An aspartate in a helix, flanked by a glutamine and a tyrosine, marks the site studied here on a heavy-metal-associated domain-containing protein from Balneolaceae. The binder was an antibody Fv, numbered sequentially along each chain. All structures and outcomes were computed, and none was tested experimentally.

Target sequence: MGSIEVYKTDVEDRVTAKSIVDTIRQSLPNCNPSFDLEDCDKVLRVESLNDEINESKIRNILQDYGYHMENLP

Starting design: VH: QVQLVQSGAEVKKPGSSVKVSCKASGYSITQFPTHWVRQAPGQGLEWIGWIYLEDGATEYNEKFKGKATITADESTNTAYMELSSLRSEDTAVYYCARGGQGIGPQYWGQGTLVTVSS VL: DIQMTQSPSTLSASVGDRVTITCRSSQSLLDSSGYNLLEWYQQKPGKAPKLLIYKASYLISGVPARFSGSGSGTEFTLTISSLQPDDFATYYCFQYYSSPLTFGQGTKVEVK

Structure prediction before any mutation:
Amino acid sequence: MGSIEVYKTDVEDRVTAKSIVDTIRQSLPNCNPSFDLEDCDKVLRVESLNDEINESKIRNILQDYGYHMENLP
Amino acid sequence: QVQLVQSGAEVKKPGSSVKVSCKASGYSITQFPTHWVRQAPGQGLEWIGWIYLEDGATEYNEKFKGKATITADESTNTAYMELSSLRSEDTAVYYCARGGQGIGPQYWGQGTLVTVSS
Amino acid sequence: DIQMTQSPSTLSASVGDRVTITCRSSQSLLDSSGYNLLEWYQQKPGKAPKLLIYKASYLISGVPARFSGSGSGTEFTLTISSLQPDDFATYYCFQYYSSPLTFGQGTKVEVK
Repeated sequence: MGSIEVYKTDVEDRVTAKSIVDTIRQSLPNCNPSFDLEDCDKVLRVESLNDEINESKIRNILQDYGYHMENLP
Repeated sequence: QVQLVQSGAEVKKPGSSVKVSCKASGYSITQFPTHWVRQAPGQGLEWIGWIYLEDGATEYNEKFKGKATITADESTNTAYMELSSLRSEDTAVYYCARGGQGIGPQYWGQGTLVTVSS
Repeated sequence: DIQMTQSPSTLSASVGDRVTITCRSSQSLLDSSGYNLLEWYQQKPGKAPKLLIYKASYLISGVPARFSGSGSGTEFTLTISSLQPDDFATYYCFQYYSSPLTFGQGTKVEVK
């Protein structure tokens, strides 16, 4: 069973977004991340093949690029 | 796991030059900008410039243009800063540090003391 | 160039004290997306600076929760809610809004 989490972010640049996605895939190979930068919340969607999403590792990856994320209701 | 290791301390005579190395591990230096910052003895921190290899950009504090040259070598994962025409007021600890696209220097090297004396 | 002015320059405090350090910039650091491009660093003698806070108020992972940042525009504050022995150090604010990137002059927090 998979799980899906969505996050509000402040990522606006498509090149940076791609780099973040690539880094997440490399670091968390069970995760399939994608950005919707046209969304006003610059949403990061993360789908996991299992029930676990390592939120703190994803947050640290964004922080390394200089961005933050928060859960959407 | 992210680590920046700088070359060792240098003692130089006025008028000479020095090249400080900054070897990165745990990431590719093309992913993030590398900053250079100096701190003279007993003084505060001063930004020198940065390099971001993704588009080959460098930027310098105007104070250090002509003094500092920032380069990097992707094949050895190493950034460099060369200081030319050294004077006694160039005596300082020089740091390299990895920043991000939306964040300043975050991961720092150990610093390299450059001492310029006759 | 954006000037960064910290106050006080030196602060004597005891373990358990609430410590407040102020940083003023000569220009607004608020970007078009509503973020303040201001950071706080801690530095101990003989060591590289350590980033504590970015975008004025976001705590770096692993930094103790007693540290907090606030402020907007030209006035910013670093607060240590209950000073610990490990917190005696020099603190710098830093702007990355525009080149050249600049540090404040530093605030030394020392044992009373």

That aspartate, target Asp64, formed a salt bridge with heavy-chain Arg98 and a hydrogen bond with heavy-chain Tyr107, while CDR-H3 ran along target Tyr65 and Gly66. The light chain covered target Asn60, Gln63 and His68 and reached an acidic loop bearing Asp10 and Glu12. Each round modified the best design so far, the incumbent, and was compared with it.

## Round 1

Changing heavy-chain Gly100 to Asn and light-chain Tyr35 to His was predicted to impair binding. The glycine, in CDR-H3, had only grazed target Asp64 and Tyr65, while the CDR-L1 tyrosine had rested against target Asp10. The variant could not be placed confidently, so neither substitution could be singled out.

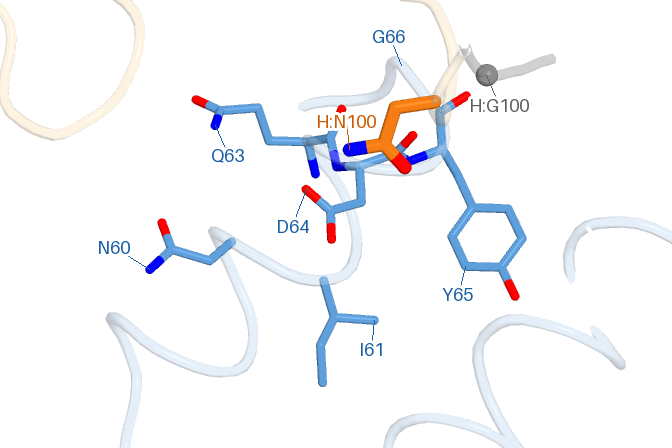
Heavy-chain Gly100 (gray) to Asn (orange), overlaid on the earlier pose, with target residues including Asp64 and Tyr65 in blue. In every panel, a dashed line is a polar contact in that particular model; the text follows the consensus of the predictions, so the two can differ.

## Round 2

Light-chain Ser33 to Lys, with light-chain Ile60 to Asn, gave a poorer predicted binder. The serine had hydrogen-bonded to target Glu12, and the CDR-L2 isoleucine had lain against target Gln63. Lysine might seem a natural partner for glutamate, but no reliable pose emerged to show whether they met.

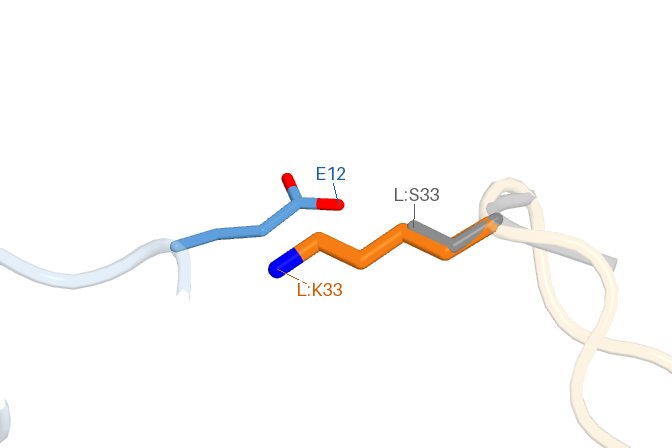
Light-chain Ser33 to Lys, overlaid on the earlier pose, with target Glu12.

## Round 3

Heavy-chain Gly100 to Ala, made alone, was expected to reduce affinity. Adding just a methyl group near target Asp64 and Tyr65 left no dependable pose. In this version of the Fv, the loop may have needed glycine's flexibility or small size.

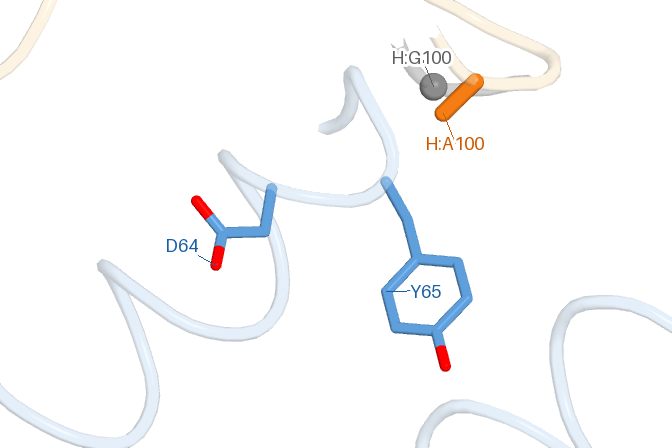
Heavy-chain Gly100 to Ala, with target Asp64 and Tyr65.

## Round 4

With heavy-chain Gly102 to Met, heavy-chain Ile103 to Thr and light-chain Tyr58 to Ser, predicted binding was reduced. Gly102 had formed a backbone hydrogen bond with target Tyr65, Ile103 had covered target Gly66, and Tyr58 had leaned on and hydrogen-bonded to target His68. Threonine and serine offer less surface for packing, a possible cause, but the new pose was too uncertain to confirm it.

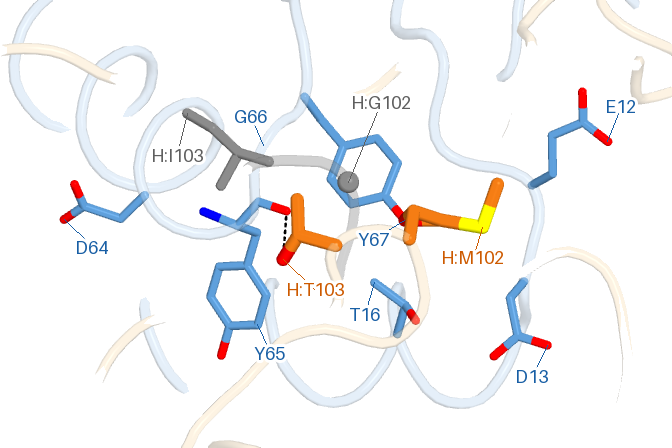
Heavy-chain Gly102 to Met and Ile103 to Thr, with target residues including Tyr65, Gly66 and Tyr67.

## Round 5

Heavy-chain Ile103 to Phe and Gln106 to Phe together were predicted to impair binding. The isoleucine had sat against target Gly66, and the glutamine had only brushed target Gln63 and Asp64. The rings may have fitted poorly there, although no trustworthy pose was obtained.

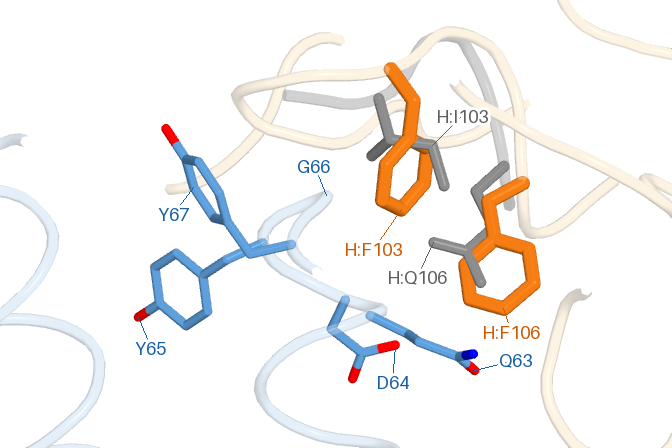
Heavy-chain Ile103 to Phe and Gln106 to Phe, with target Gln63 through Tyr67.

## Round 6

The combination of heavy-chain Gly100 to Asp, light-chain Tyr35 to Arg and light-chain Leu59 to Ser was a poorer predicted binder. Its pose was unresolved. An aspartate near target Asp64 could have been repelled, masking any benefit from arginine near target Asp10. Leu59 had made only marginal contact with target Gln63.

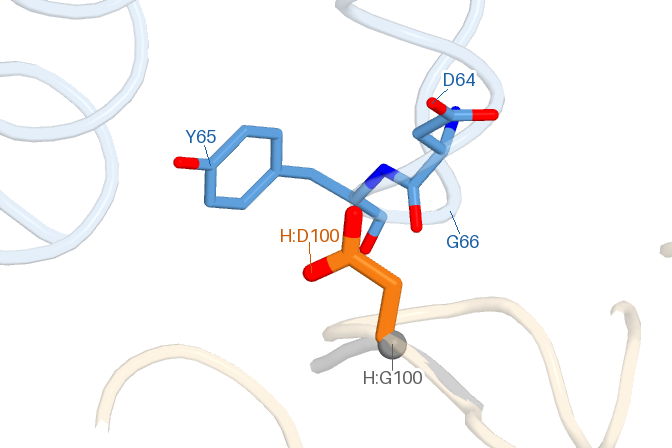
Heavy-chain Gly100 to Asp, overlaid on the earlier pose, with target Asp64, Tyr65 and Gly66.

## Round 7

After heavy-chain Ile103 was changed to Leu, predicted binding was reduced. Leucine matches isoleucine in size and hydrophobicity, yet it gave no convincing pose. Together with the threonine and phenylalanine variants, this suggested that isoleucine's particular shape suited the exposed backbone at target Gly66. The starting design remained the incumbent.

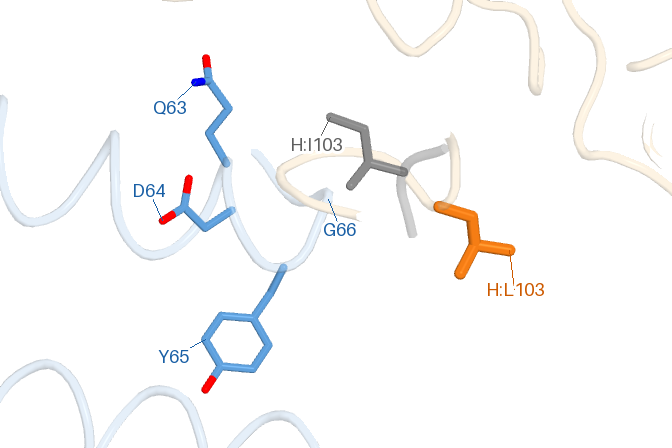
Heavy-chain Ile103 to Leu, overlaid on the earlier pose, with target Gln63 through Gly66.

## Round 8

Light-chain Tyr35 to Lys was expected to enhance affinity, and the variant became the incumbent. Like the tyrosine, the lysine lay against target Asp10, with no salt bridge evident. Its positive charge plausibly complemented the acidic loop nonetheless. Histidine and arginine had been tried here only alongside other substitutions, so their own merits remained unknown.

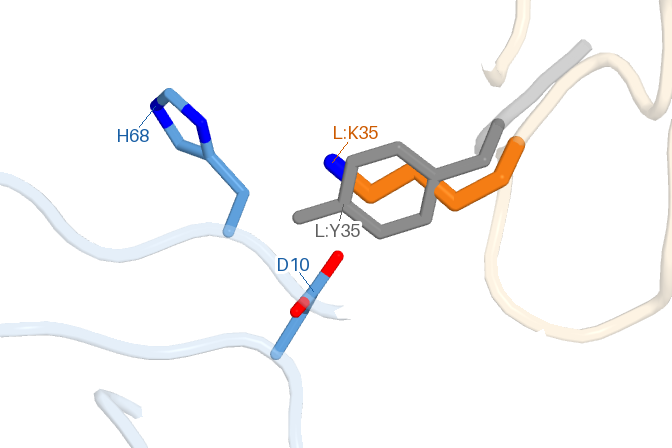
Light-chain Tyr35 to Lys, with target Asp10 and His68.

## Round 9

Heavy-chain Arg98 to Leu, light-chain Ser33 to Gly and light-chain Ile60 to Tyr produced a far poorer predicted binder. No credible pose was found. Leucine could not replace the arginine's salt bridge to target Asp64, making it a likely contributor. Ser33 had by then been scarcely in contact with target Glu12, and tyrosine added bulk where Ile60 had met target Gln63.

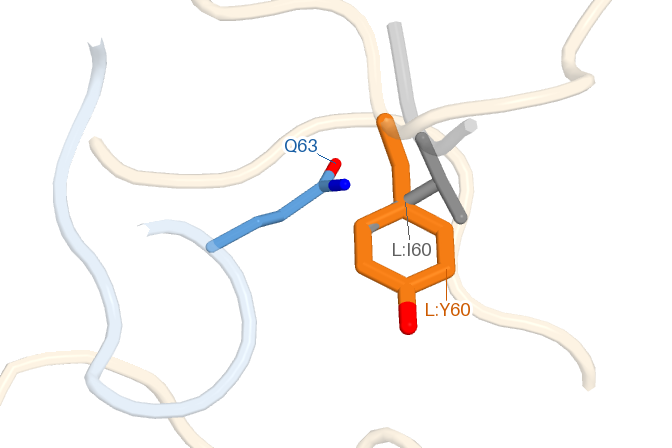
Light-chain Ile60 to Tyr, with target Gln63.

## Round 10

When heavy-chain Gly102 to Lys was paired with light-chain Ser61 to Leu, predicted binding was improved, and both were retained. Lys102 kept the backbone hydrogen bond to target Tyr65 and added contact with target Gly66 and Tyr67. In CDR-L2, Leu61 gave up the serine's hydrogen bond to target Asn60 but reached target Ser56, preserving a backbone hydrogen bond to target Gln63. Either longer side chain may have helped by covering more surface.

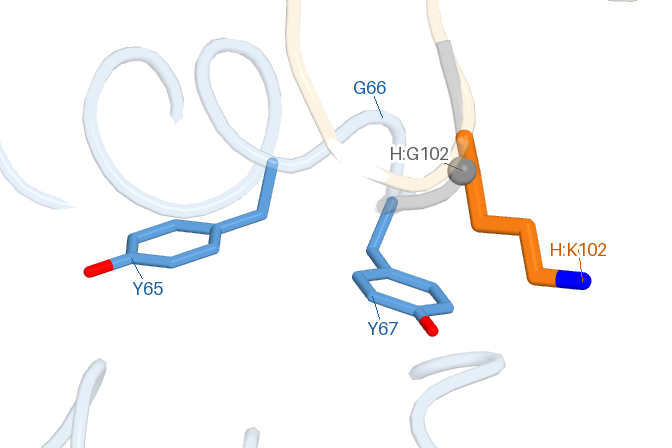
Heavy-chain Gly102 to Lys, with target Tyr65, Gly66 and Tyr67.

## Round 11

Heavy-chain Gln106 to Arg was predicted to improve binding and was carried forward. Where glutamine had hardly reached the helix, arginine formed a salt bridge with target Asp64 and a hydrogen bond with target Asn60. The backbone of light-chain Leu59 also gained a hydrogen bond to target Gln63. These polar contacts apparently outweighed the packing lost between heavy-chain Tyr107 and target Asp64, and between light-chain Ile60 and target Gln63.

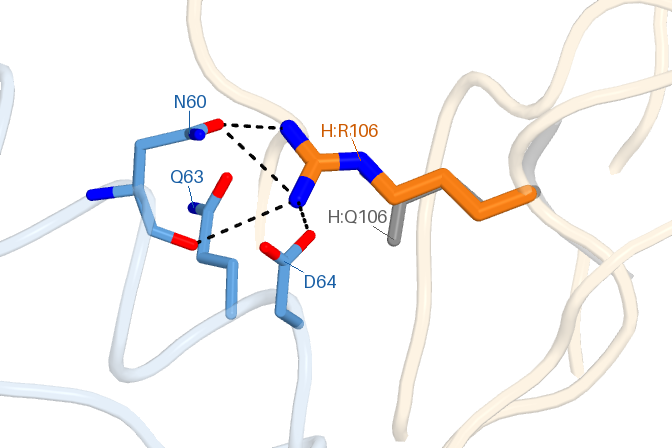
Heavy-chain Gln106 to Arg, with target Asn60, Gln63 and Asp64.

## Round 12

Heavy-chain Pro33 to Leu, light-chain Ser33 to Val and light-chain Tyr96 to Ile yielded a better predicted binder, the next incumbent. Valine replaced a hydrogen bond to target Glu12 with packing against that residue. The other two positions had no consistent target contact before or after. Elsewhere, light-chain Lys35 formed a salt bridge with target Asp10, and heavy-chain Tyr107 settled back against target Asp64. A subtle reseating of the loops could explain this, but no single substitution could be credited.

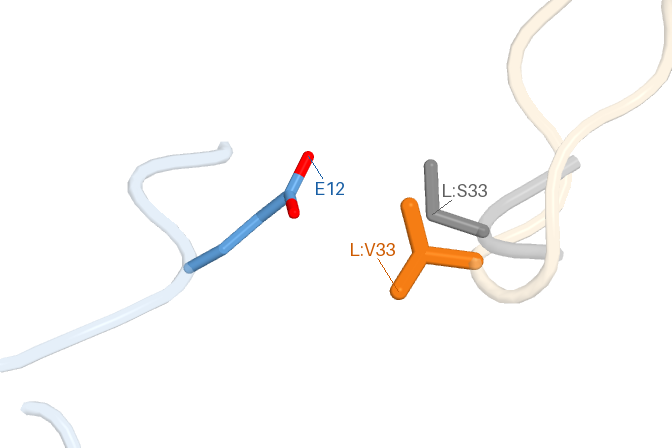
Light-chain Ser33 to Val, with target Glu12.

## Round 13

Heavy-chain Phe32 to Trp plus Gly100 to Ala was expected to enhance affinity, and the pair entered the incumbent. The larger CDR-H1 ring kept contact with target Asp64 and Tyr65, and the alanine now nestled against Tyr65. Heavy-chain Lys102 lost its backbone hydrogen bond to Tyr65 and its contact with target Gly66, and light-chain Lys55 lost a salt bridge to target Asp10.

Closer packing around Tyr65 may have compensated. Because the same alanine had impaired predicted binding in round 3, its effect probably depended on the tryptophan or the intervening substitutions.

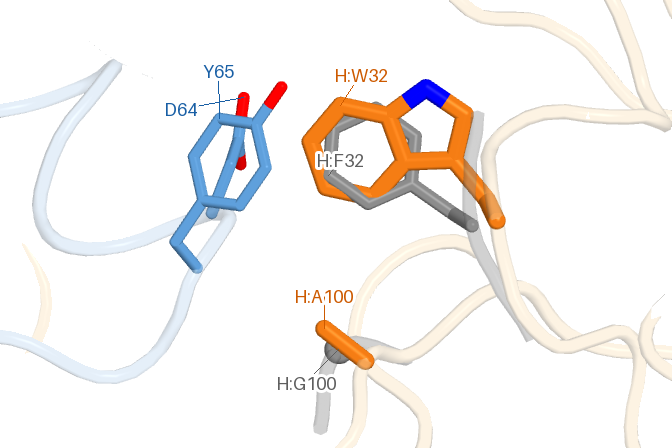
Heavy-chain Phe32 to Trp and Gly100 to Ala, with target Asp64 and Tyr65.

## Round 14

Heavy-chain Lys102 to Gln left predicted binding essentially unchanged, and the incumbent kept its lysine. That lysine now formed a salt bridge with target Glu12 and lay along target Tyr67. Glutamine lacked the bridge but touched both Gly66 and Tyr67, suggesting that charge was dispensable here or that the extra packing offset its loss.

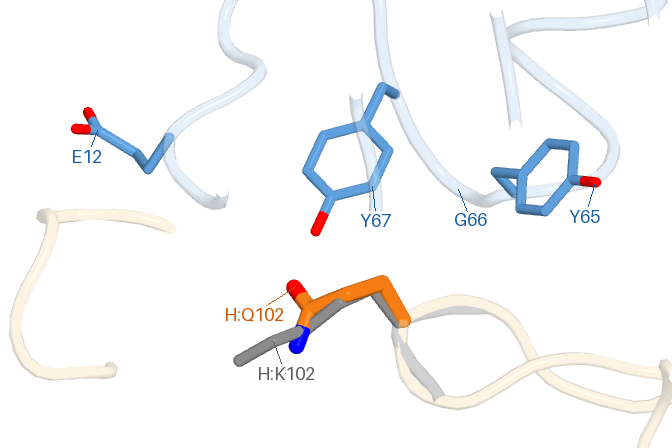
Heavy-chain Lys102 to Gln, with target Glu12, Tyr65, Gly66 and Tyr67.

## Round 15

Heavy-chain Arg98 to Gln was expected to reduce affinity. The salt bridge to target Asp64 disappeared, and the shorter, neutral glutamine made no lasting contact. In keeping with round 9, this position appeared to need arginine's charge and reach, even with heavy-chain Arg106 present.

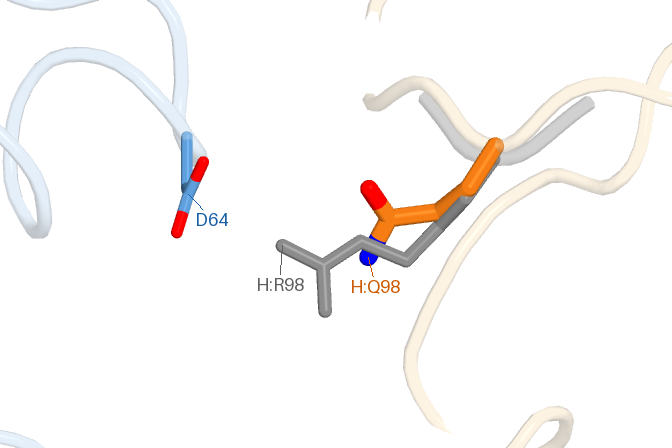
Heavy-chain Arg98 to Gln, with target Asp64.

## Round 16

For heavy-chain Arg106 to Leu with light-chain Leu61 to Ser, predicted binding was reduced. Leu106 merely rested on target Asp64, without the arginine's salt bridge or its hydrogen bonds to target Asn60. Ser61 regained its hydrogen bond to Asn60 but lacked the leucine's packing against target Ser56 and Asn60.

Light-chain Ile60 touched target Gln63 again, while light-chain Leu59 lost its backbone hydrogen bond to that residue and light-chain Tyr54 lost packing against target Tyr67. Given round 11, removing the arginine probably accounted for part of the decline.

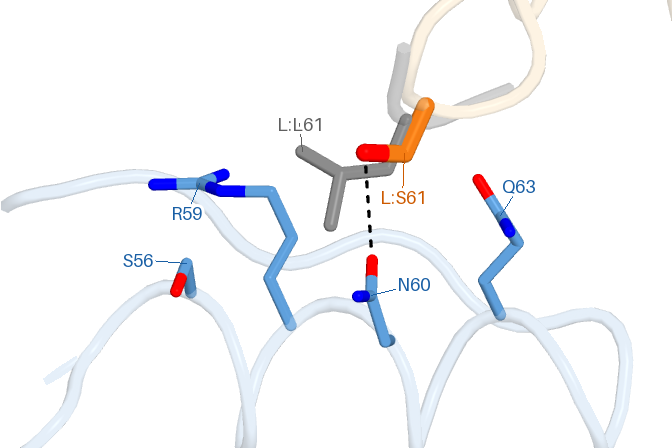
Light-chain Leu61 to Ser, with target Ser56, Arg59, Asn60 and Gln63.

## Round 17

Heavy-chain Tyr107 to Phe made the Fv a poorer predicted binder. The ring still lay against target Asp64, but the hydrogen bond was lost with the hydroxyl. Packing alone was apparently not enough beside this carboxylate.

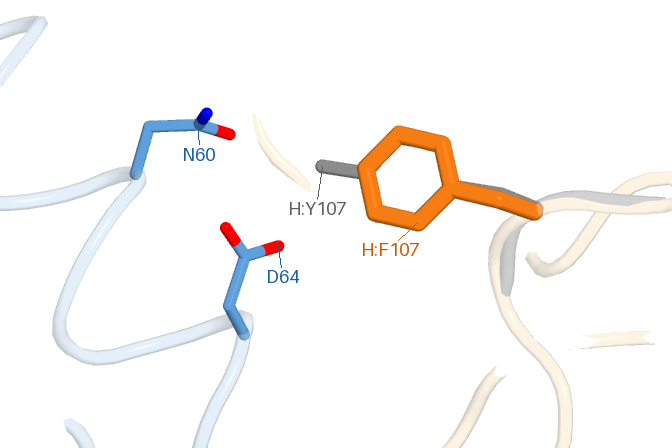
Heavy-chain Tyr107 to Phe, with target Asn60 and Asp64.

## The final design

The round 13 variant was the best overall, a far better predicted binder than the starting design, with a confidently modelled interface. It carried heavy-chain Trp32, Leu33, Ala100, Lys102 and Arg106, and light-chain Val33, Lys35, Leu61 and Ile96.

Final sequence: VH: QVQLVQSGAEVKKPGSSVKVSCKASGYSITQWLTHWVRQAPGQGLEWIGWIYLEDGATEYNEKFKGKATITADESTNTAYMELSSLRSEDTAVYYCARGAQKIGPRYWGQGTLVTVSS VL: DIQMTQSPSTLSASVGDRVTITCRSSQSLLDSVGKNLLEWYQQKPGKAPKLLIYKASYLILGVPARFSGSGSGTEFTLTISSLQPDDFATYYCFQIYSSPLTFGQGTKVEVK

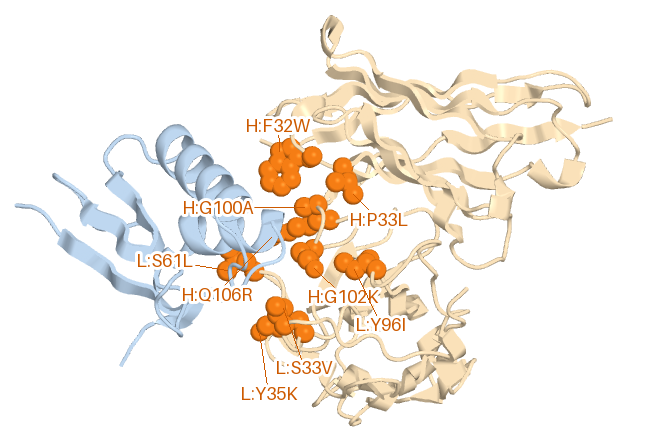
The final complex, with the target in pale blue, the binder in pale orange and side chains differing from the start as orange spheres.

The predictions favored surrounding target Asp64 with positive charges and hydrogen-bond donors: arginines at heavy-chain positions 98 and 106, and tyrosine at 107. At the target's acidic loop, they favored lysine at light-chain position 35, facing Asp10. Heavy-chain position 102 accepted either lysine or glutamine. Light-chain Asp31 remained close to the like charge of target Glu12, an untested possible liability.

Around target Tyr65 and Gly66, the favored arrangement was close nonpolar packing by heavy-chain Trp32, Ala100 and Ile103, with alanine succeeding only in the later context. Light-chain Tyr54, Lys55, Tyr58, Leu59 and Leu61 completed the interface through packing and hydrogen bonds involving backbone atoms, although none was tested alone. The predictions argued against removing a charge or hydroxyl that engaged target Asp64, and against reshaping heavy-chain Ile103, even to leucine.